Fitting a minibinder to Blastocystis dynein light chain

This site on the dynein light chain of Blastocystis poses a problem of mixed chemistry. A β-strand edge offers backbone hydrogen bonds, a lysine-rich helix runs beside it, and the adjoining sheet mixes hydrophobic side chains with histidines. A binder must cover the nonpolar surface without stranding polar groups away from water. Nothing here is measured in a laboratory: every structure and every outcome is computed.

Target sequence: MTETLQNEVLELAKTAMSLYSVEKDIAKHIKCQLDSLKGGVWHVVVGKEFGSYITHDRNCFIHFSIGDYSFLVFRIG

Starting binder: SEKEVVVEVDIDIDADKDDDEAIEAAVDELVEAMKAAGAADELGDEDVEKEAREAFREFLKSFVKNGTKDRLPIYLVTDDKEKE

Predicted complex (target, then binder):
Amino acid sequence: MTETLQNEVLELAKTAMSLYSVEKDIAKHIKCQLDSLKGGVWHVVVGKEFGSYITHDRNCFIHFSIGDYSFLVFRIG
Amino acid sequence: SEKEVVVEVDIDIDADKDDDEAIEAAVDELVEAMKAAGAADELGDEDVEKEAREAFREFLKSFVKNGTKDRLPIYLVTDDKEKE
Repeated sequence: MTETLQNEVLELAKTAMSLYSVEKDIAKHIKCQLDSLKGGVWHVVVGKEFGSYITHDRNCFIHFSIGDYSFLVFRIG
Repeated sequence: SEKEVVVEVDIDIDADKDDDEAIEAAVDELVEAMKAAGAADELGDEDVEKEAREAFREFLKSFVKNGTKDRLPIYLVTDDKEKE
């Protein structure tokens, strides 16, 4: 639940953005992949913003931005 | 049955409200959406819900910082479990 998990989430988001252009489809891809690869129930919040730098959080709450989109990816439980 | 549910949450910046009120309303809406989807029984735990609200609040502040936008749609994708 470390830099490795954060990097995997970031890479999944980059992949999703290369495959989909609609943010809800991007978020769905990220969630489905994490559910499959890491187990548990994952949640993805996505929205448009300006300003782009990566912020990361402890545990299973990961906040980051790619392009015009900001993501909050997390697991509870 | 569905595996995922997508919930749209709008941040509505009102001329009569400051940004903090709009953010808290959106935080409440996100939490209620997760509870309604049935994907977050753990949100009944005080400590878990408090941490989720803080994460939502920090996330939403990044959207409102320069905002005079009329509407900022935010999508929550979560699991619609226990629906068969």

The 84-residue binder lays its second strand along the target's strand edge and its third helix across the sheet. Each candidate is compared with the baseline, the best design so far, and its edits are kept only if it improves on that design. All edits are to the binder.

1. Phe59Tyr with Leu76Glu is predicted to be severely damaging. In the baseline, Phe59 of the third helix nestles among target Val45, Val46, His63, Ser70, Phe71 and Leu72, while Leu76 of the second strand grazes His43, Val44 and Val45. The candidate has no reliable binding geometry, perhaps because a hydroxyl and a charge enter largely nonpolar surroundings.

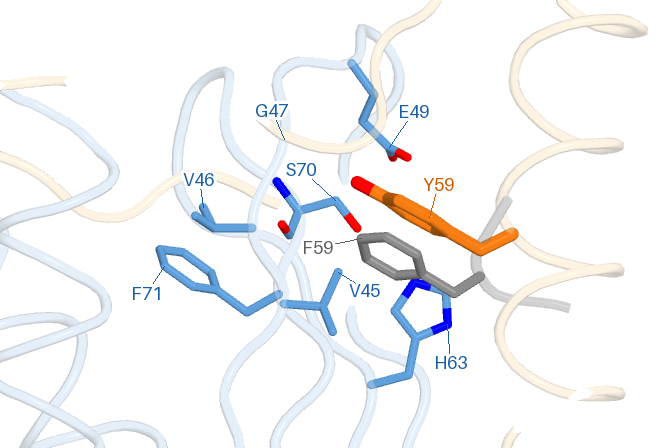
Phe59Tyr, overlaid on the baseline's pose near target Val45, His63 and Phe71, with the old side chain gray, the new orange and the target blue. Throughout, dashed lines are the polar contacts of just the one model drawn; only those that persist from model to model count as bonds in the text.

2. Phe63Met and Tyr75Phe are predicted to be tolerated. On the third helix, Met63 retains target Gly47, Lys48 and Glu49 but loses Ser70. On the second strand, Phe75 keeps the packing against target Glu23, Lys24 and Val46 and the backbone hydrogen bond to Val46, so the hydroxyl seems dispensable.

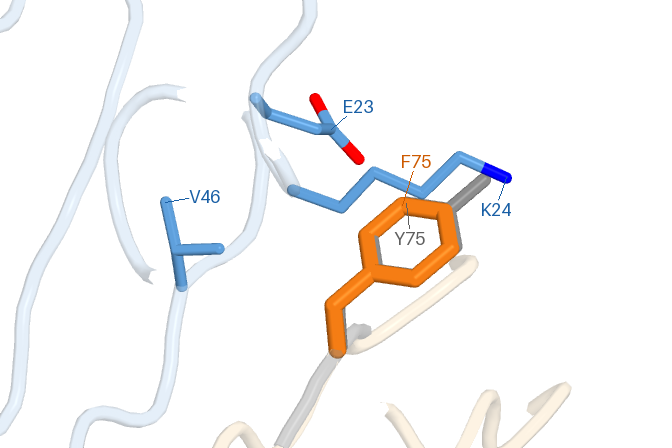
Tyr75Phe beside target Glu23, Lys24 and Val46.

3. The prediction for Val6Leu with Thr78Glu is damaging. Val6, on the first strand, rests against target Lys24, and Thr78, on the second, packs against and hydrogen-bonds to target His43. The candidate's placement is uncertain, but glutamate may be too long to reproduce threonine's close polar contact.

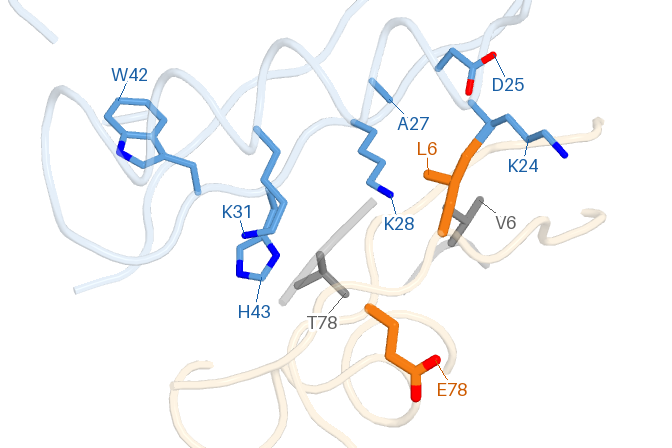
Thr78Glu and Val6Leu near target His43 and Lys24.

4. Leu43Val plus Leu76Gly is predicted to be severely damaging. Leu43 of the second helix normally meets target Ile76, and valine has less reach. Binder Leu76 makes only light contact, but glycine could loosen the strand that pairs with the target. No dependable complex emerges to confirm either explanation.

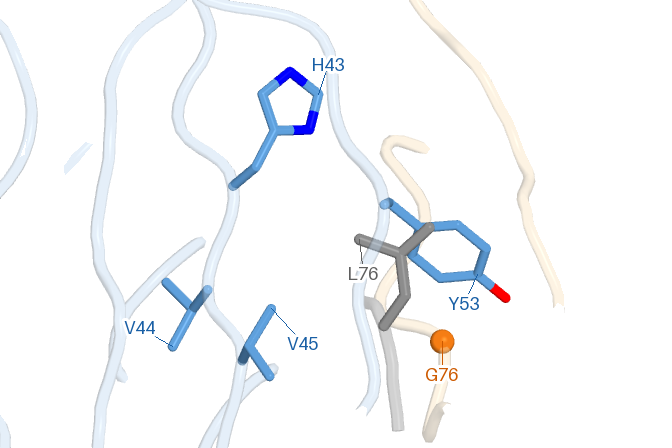
Leu76Gly near target His43, Val44 and Val45.

5. Together, Glu42Met, Glu58Leu and Phe59Tyr are predicted to be damaging. Met42, on the second helix, keeps target Ile76 but loses Gly77, and position 58 still just brushes target His63. Tyr59 hydrogen-bonds to the backbone of target Gly47 and Ser70, but both it and binder Tyr75 lose packing on target Val46. Since this complex holds together, Leu76Glu probably contributes to the first candidate's collapse.

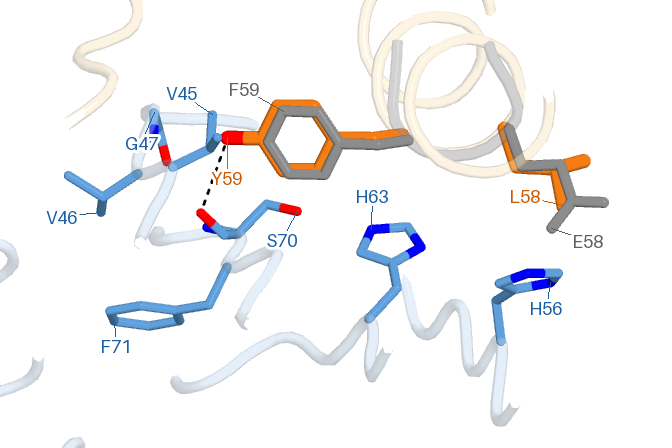
Phe59Tyr and Glu58Leu near target Gly47, His63 and Ser70.

6. Ala52Val with Ile74Thr is predicted to be tolerated. On the third helix, Val52 extends alanine's contact with target Phe61 to Phe74 and Ile76. Binder Thr74, on the second strand, touches the target only lightly, like the isoleucine it replaces. The extra hydrophobic packing brings no net gain.

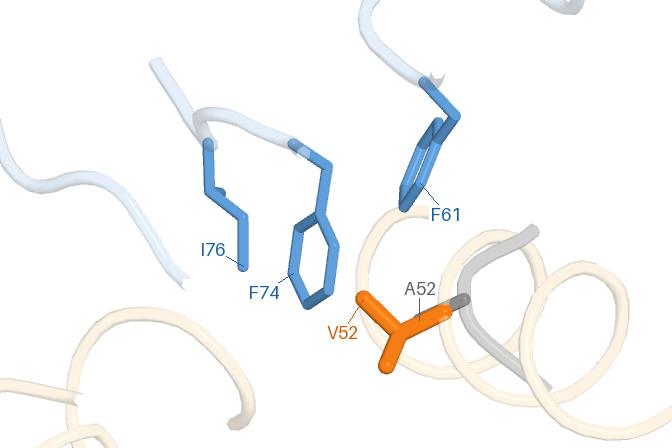
Ala52Val against target Phe61, Phe74 and Ile76.

7. Combining Leu43Val and Thr78Glu is predicted to be damaging. These edits disturb the residues that meet target Ile76 and His43, respectively, and leave the geometry unresolved. Both appear in earlier setbacks, but neither is tested alone.

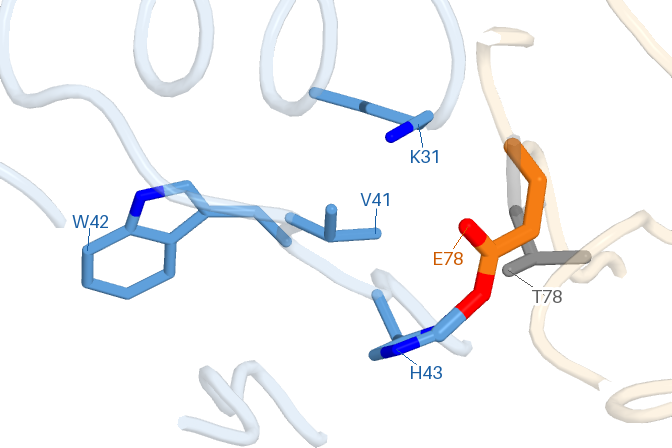
Thr78Glu near target Val41, Trp42 and His43.

8. For Glu4Asn, Phe56Tyr and Val77Lys, the predicted effect is severely damaging. Glu4, on the first strand, lies against target Lys28, Lys31 and Cys32, and Phe56, on the third helix, covers target Leu72 and Phe74. Val77 hydrogen-bonds through its backbone to target Val44 and packs against Ala27, Lys28 and Lys31. A lysine there plausibly meets repulsion, though no trustworthy pose is available.

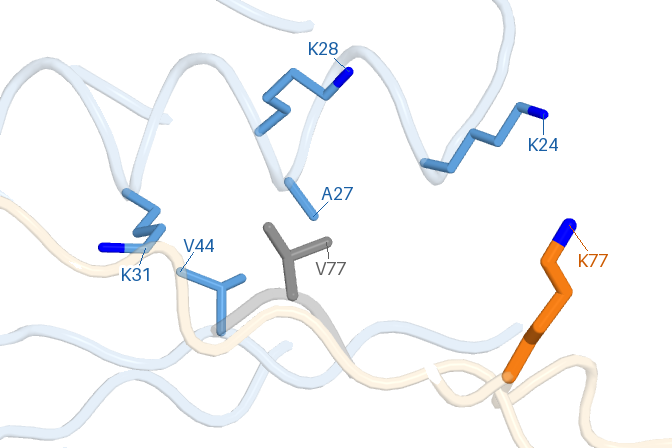
Val77Lys, overlaid on the baseline's pose near target Ala27, Lys28 and Lys31.

9. Phe63Lys with Thr78Gln is predicted to be severely damaging. The edits remove the ring lying over target Gly47, Lys48, Glu49 and Ser70 and replace the short partner of target His43. The candidate finds no convincing placement, and long, flexible polar side chains may suit neither position.

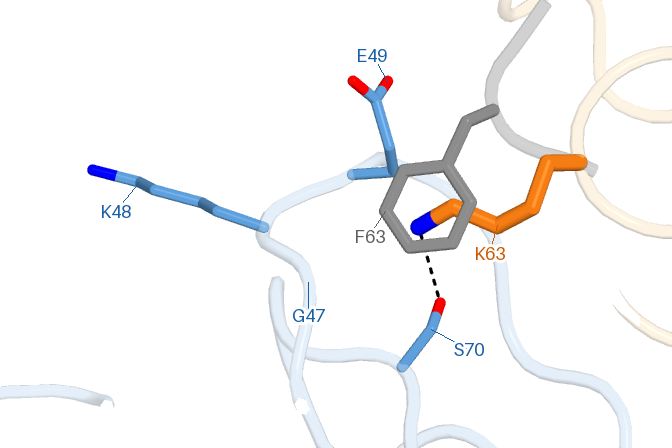
Phe63Lys near target Gly47, Lys48, Glu49 and Ser70.

10. The trio Phe59His, Ser62Ala and Pro73Ser is predicted to be damaging. His59 gains a hydrogen bond to target His63 but loses Val45 and Val46. Nearby, Ala62 cannot keep serine's hydrogen bond to target Glu49, while position 73 of the second strand stays peripheral. The new polar contact apparently fails to repay these losses.

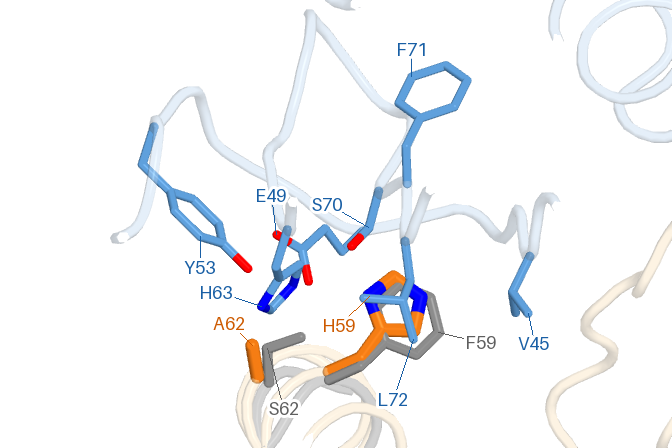
Phe59His and Ser62Ala near target Val45, Glu49 and His63.

11. Glu4Tyr and Glu42Asp are predicted to be tolerated. Tyr4 keeps target Lys31 and Cys32 but loses Lys28, and Asp42 keeps target Ile76 but loses Gly77. Position 4 seems not to need a negative charge, despite the neighboring lysines.

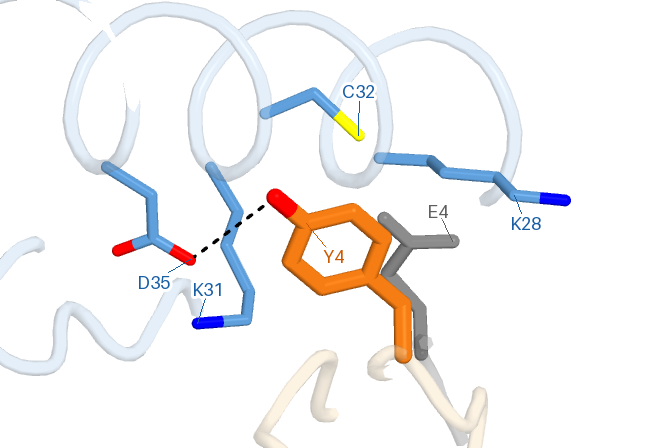
Glu4Tyr beside target Lys28, Lys31 and Cys32.

12. Glu4Thr with Ala39Tyr is predicted to be advantageous. Thr4 retains target Lys28 and Lys31, giving up Cys32. On the second helix, Tyr39 packs against target Val41 and His43, which alanine scarcely reaches. The ring may supply the gain, though threonine's preference for strands could also help. Both edits enter the baseline.

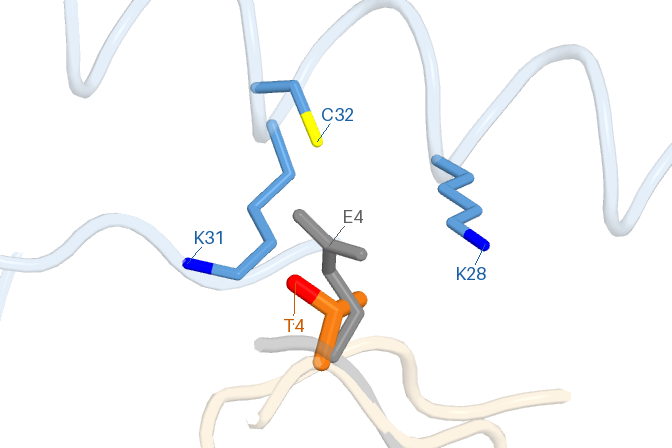
Glu4Thr beside target Lys28, Lys31 and Cys32.

13. The pairing of Phe59Leu and Leu76Ser is predicted to be severely damaging. Leucine lacks the broad ring that fits among target Val45, His63 and Phe71, and serine removes hydrophobic bulk near target Val44, Val45 and Phe74. As with the earlier polar and glycine replacements of binder Leu76, the complex cannot be placed reliably.

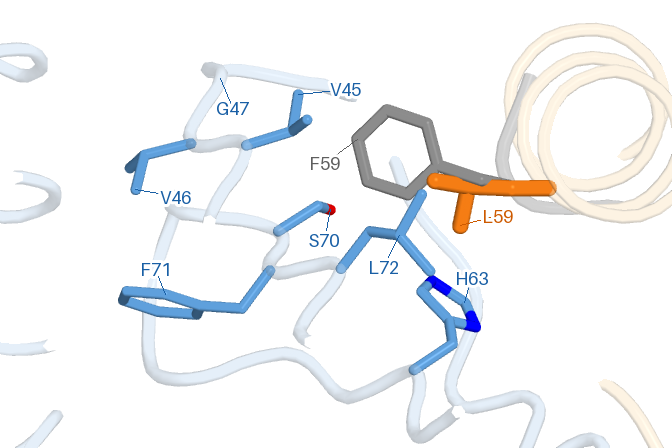
Phe59Leu near target Val45, His63, Phe71 and Leu72.

14. Glu42Tyr and Asp79Thr are predicted to be advantageous. Tyr42 covers both target Ile76 and Gly77, where the baseline's glutamate meets only Ile76. On the second strand, Thr79 gives up packing on target Lys31 and Val41 and trades a salt bridge to Lys31 for a hydrogen bond. It also removes a negative charge near target Asp35, which may ease repulsion. Binder Asn66 gains a hydrogen bond to target Glu49, and both edits are carried forward.

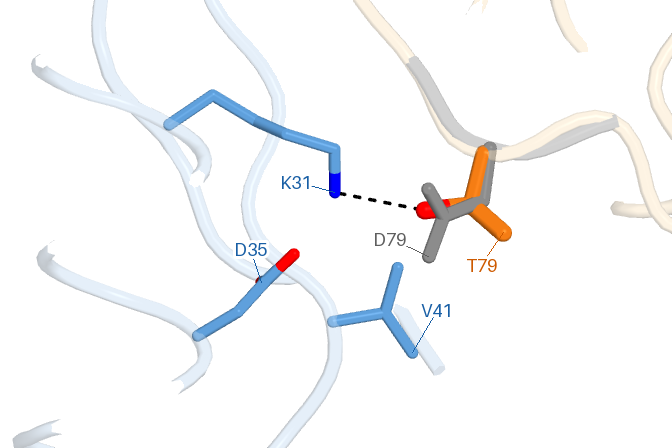
Asp79Thr near target Lys31, Asp35 and Val41.

15. Taken together, Asp70Gly, Ile74Leu and Lys81Leu are predicted to be advantageous. Gly70 and Leu81 sit in loops without lasting target contact, and Leu74 merely skims target Val45, Val46 and Gly47. Binder Phe59 even loses its packing on target Val46. The contacts do not explain the gain, but all three edits join the baseline.

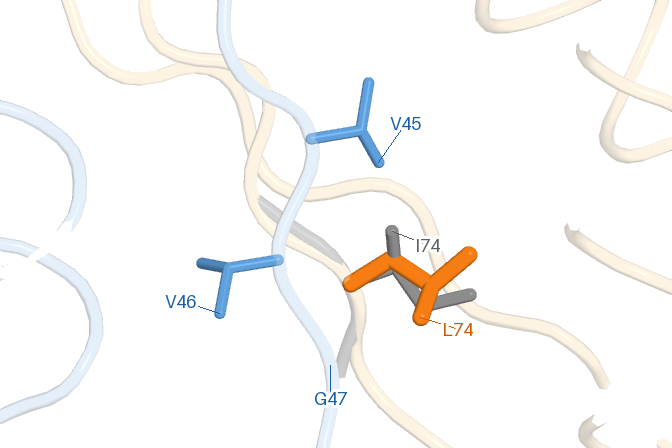
Ile74Leu near target Val45, Val46 and Gly47.

16. Glu2Gly with Ala22Ile is predicted to be tolerated. Neither the N-terminal position 2 nor position 22 of the first helix engages the target steadily, before or after, which fits the unchanged outcome.

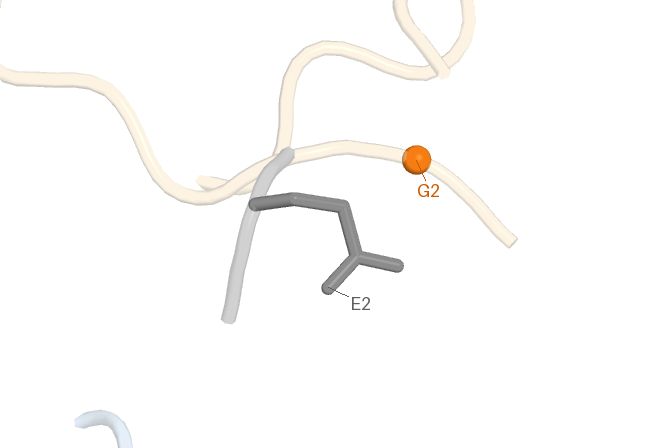
Glu2Gly, with the old binder overlaid on the new pose and no target residue close enough to draw.

17. On the third helix, Glu51Lys, Ser62Thr and Phe63Val are predicted to be damaging. Lys51 loses a faint contact with target Arg58. Thr62 gains packing on target Tyr53 and His63 and hydrogen bonds to His63 and Ser70, but Val63 gives up phenylalanine's close fit over target Gly47, Lys48, Glu49 and Ser70. That lost coverage may outweigh the new bonds.

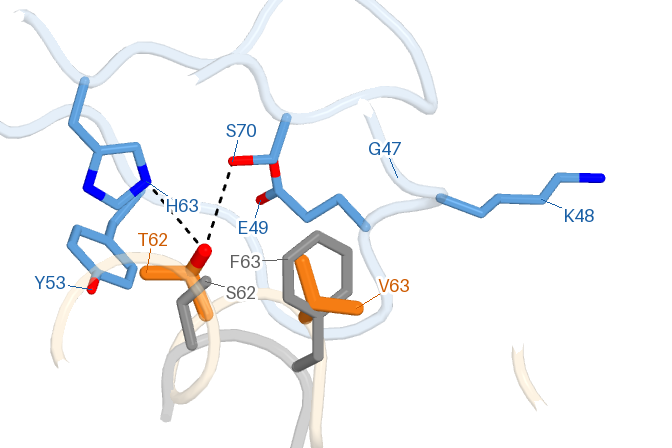
Ser62Thr and Phe63Val near target Lys48, His63 and Ser70.

18. The predicted effect of Glu49Asp with Ala52Thr is severely damaging. Binder position 49, on the third helix, has no stable target contact in either form. Thr52 loses target Phe61, while binder Tyr42 loses target Gly77 and binder Phe63 loses target Glu49. Similarly shaped valine is tolerated at 52 in an earlier baseline, so the hydroxyl is a suspect, although aspartate could also weaken the helix.

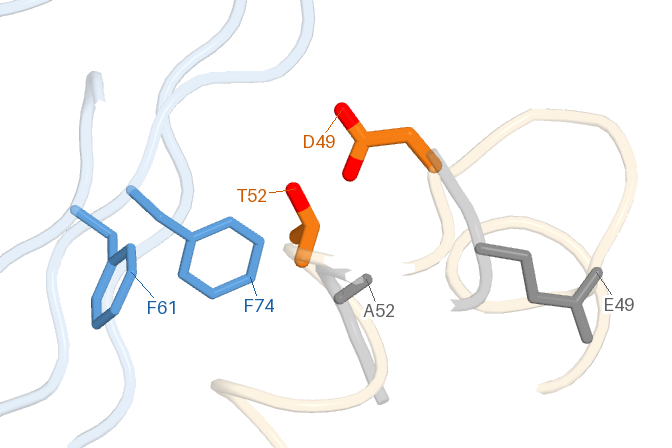
Ala52Thr and Glu49Asp, with target Phe61 and Phe74.

19. Ala55Leu and Phe63Tyr are predicted to be damaging. Tyr63 hydrogen-bonds to the backbone of target Lys48 but loses Gly47 and Ser70. Leu55 keeps alanine's contact with target Phe61, yet binder Ala52 loses that same partner, Met34 loses target Phe74, and Tyr42 loses target Gly77. The added bulk may shift the third helix.

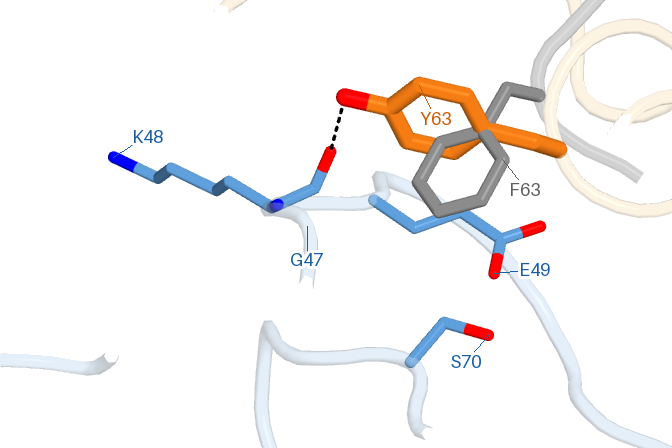
Phe63Tyr near target Gly47, Lys48, Glu49 and Ser70.

The best design is candidate 15, which carries Glu4Thr, Ala39Tyr, Glu42Tyr, Asp70Gly, Ile74Leu, Asp79Thr and Lys81Leu. It is predicted to be far better than the starting binder, with a confidently modelled interface.

Final binder: SEKTVVVEVDIDIDADKDDDEAIEAAVDELVEAMKAAGYADYLGDEDVEKEAREAFREFLKSFVKNGTKGRLPLYLVTTDLEKE

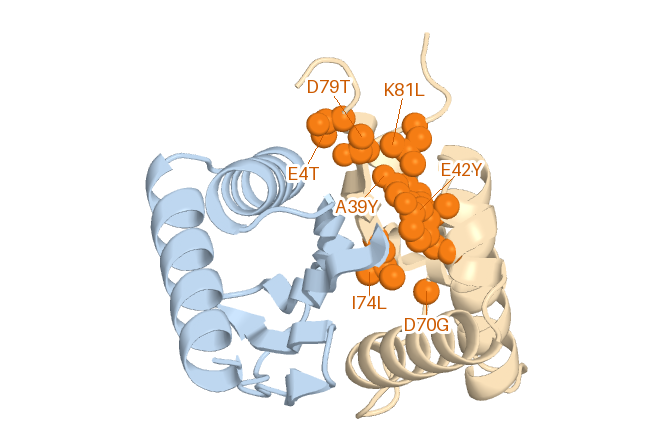
The final complex, with the target pale blue, the binder pale orange and the side chains that differ from the start as orange spheres.

The predictions favor a binder strand paired to target Val44 and Val46, with an aromatic residue at 75, hydrophobic Leu76 and Val77, and Thr78 meeting target His43. On the third helix they favor Phe56 over target Leu72 and Phe74, Phe59 among Val45, His63 and Phe71, and phenylalanine or methionine at 63. Small nonpolar residues at binder 52 and 55 suit target Phe61, and binder Glu54 and Glu58 form salt bridges with target Arg58. At the rim, the preferred combination has tyrosines at binder 39 and 42, with threonines at 4 and 79 facing the target's lysines.

Because the edits come in groups, each individual preference remains an inference. The predictions disfavor polar residues or glycine at binder 76, lysine at 77, long polar side chains at 78, and replacements of Phe59 or Phe63 that gain a hydrogen bond at the expense of packing.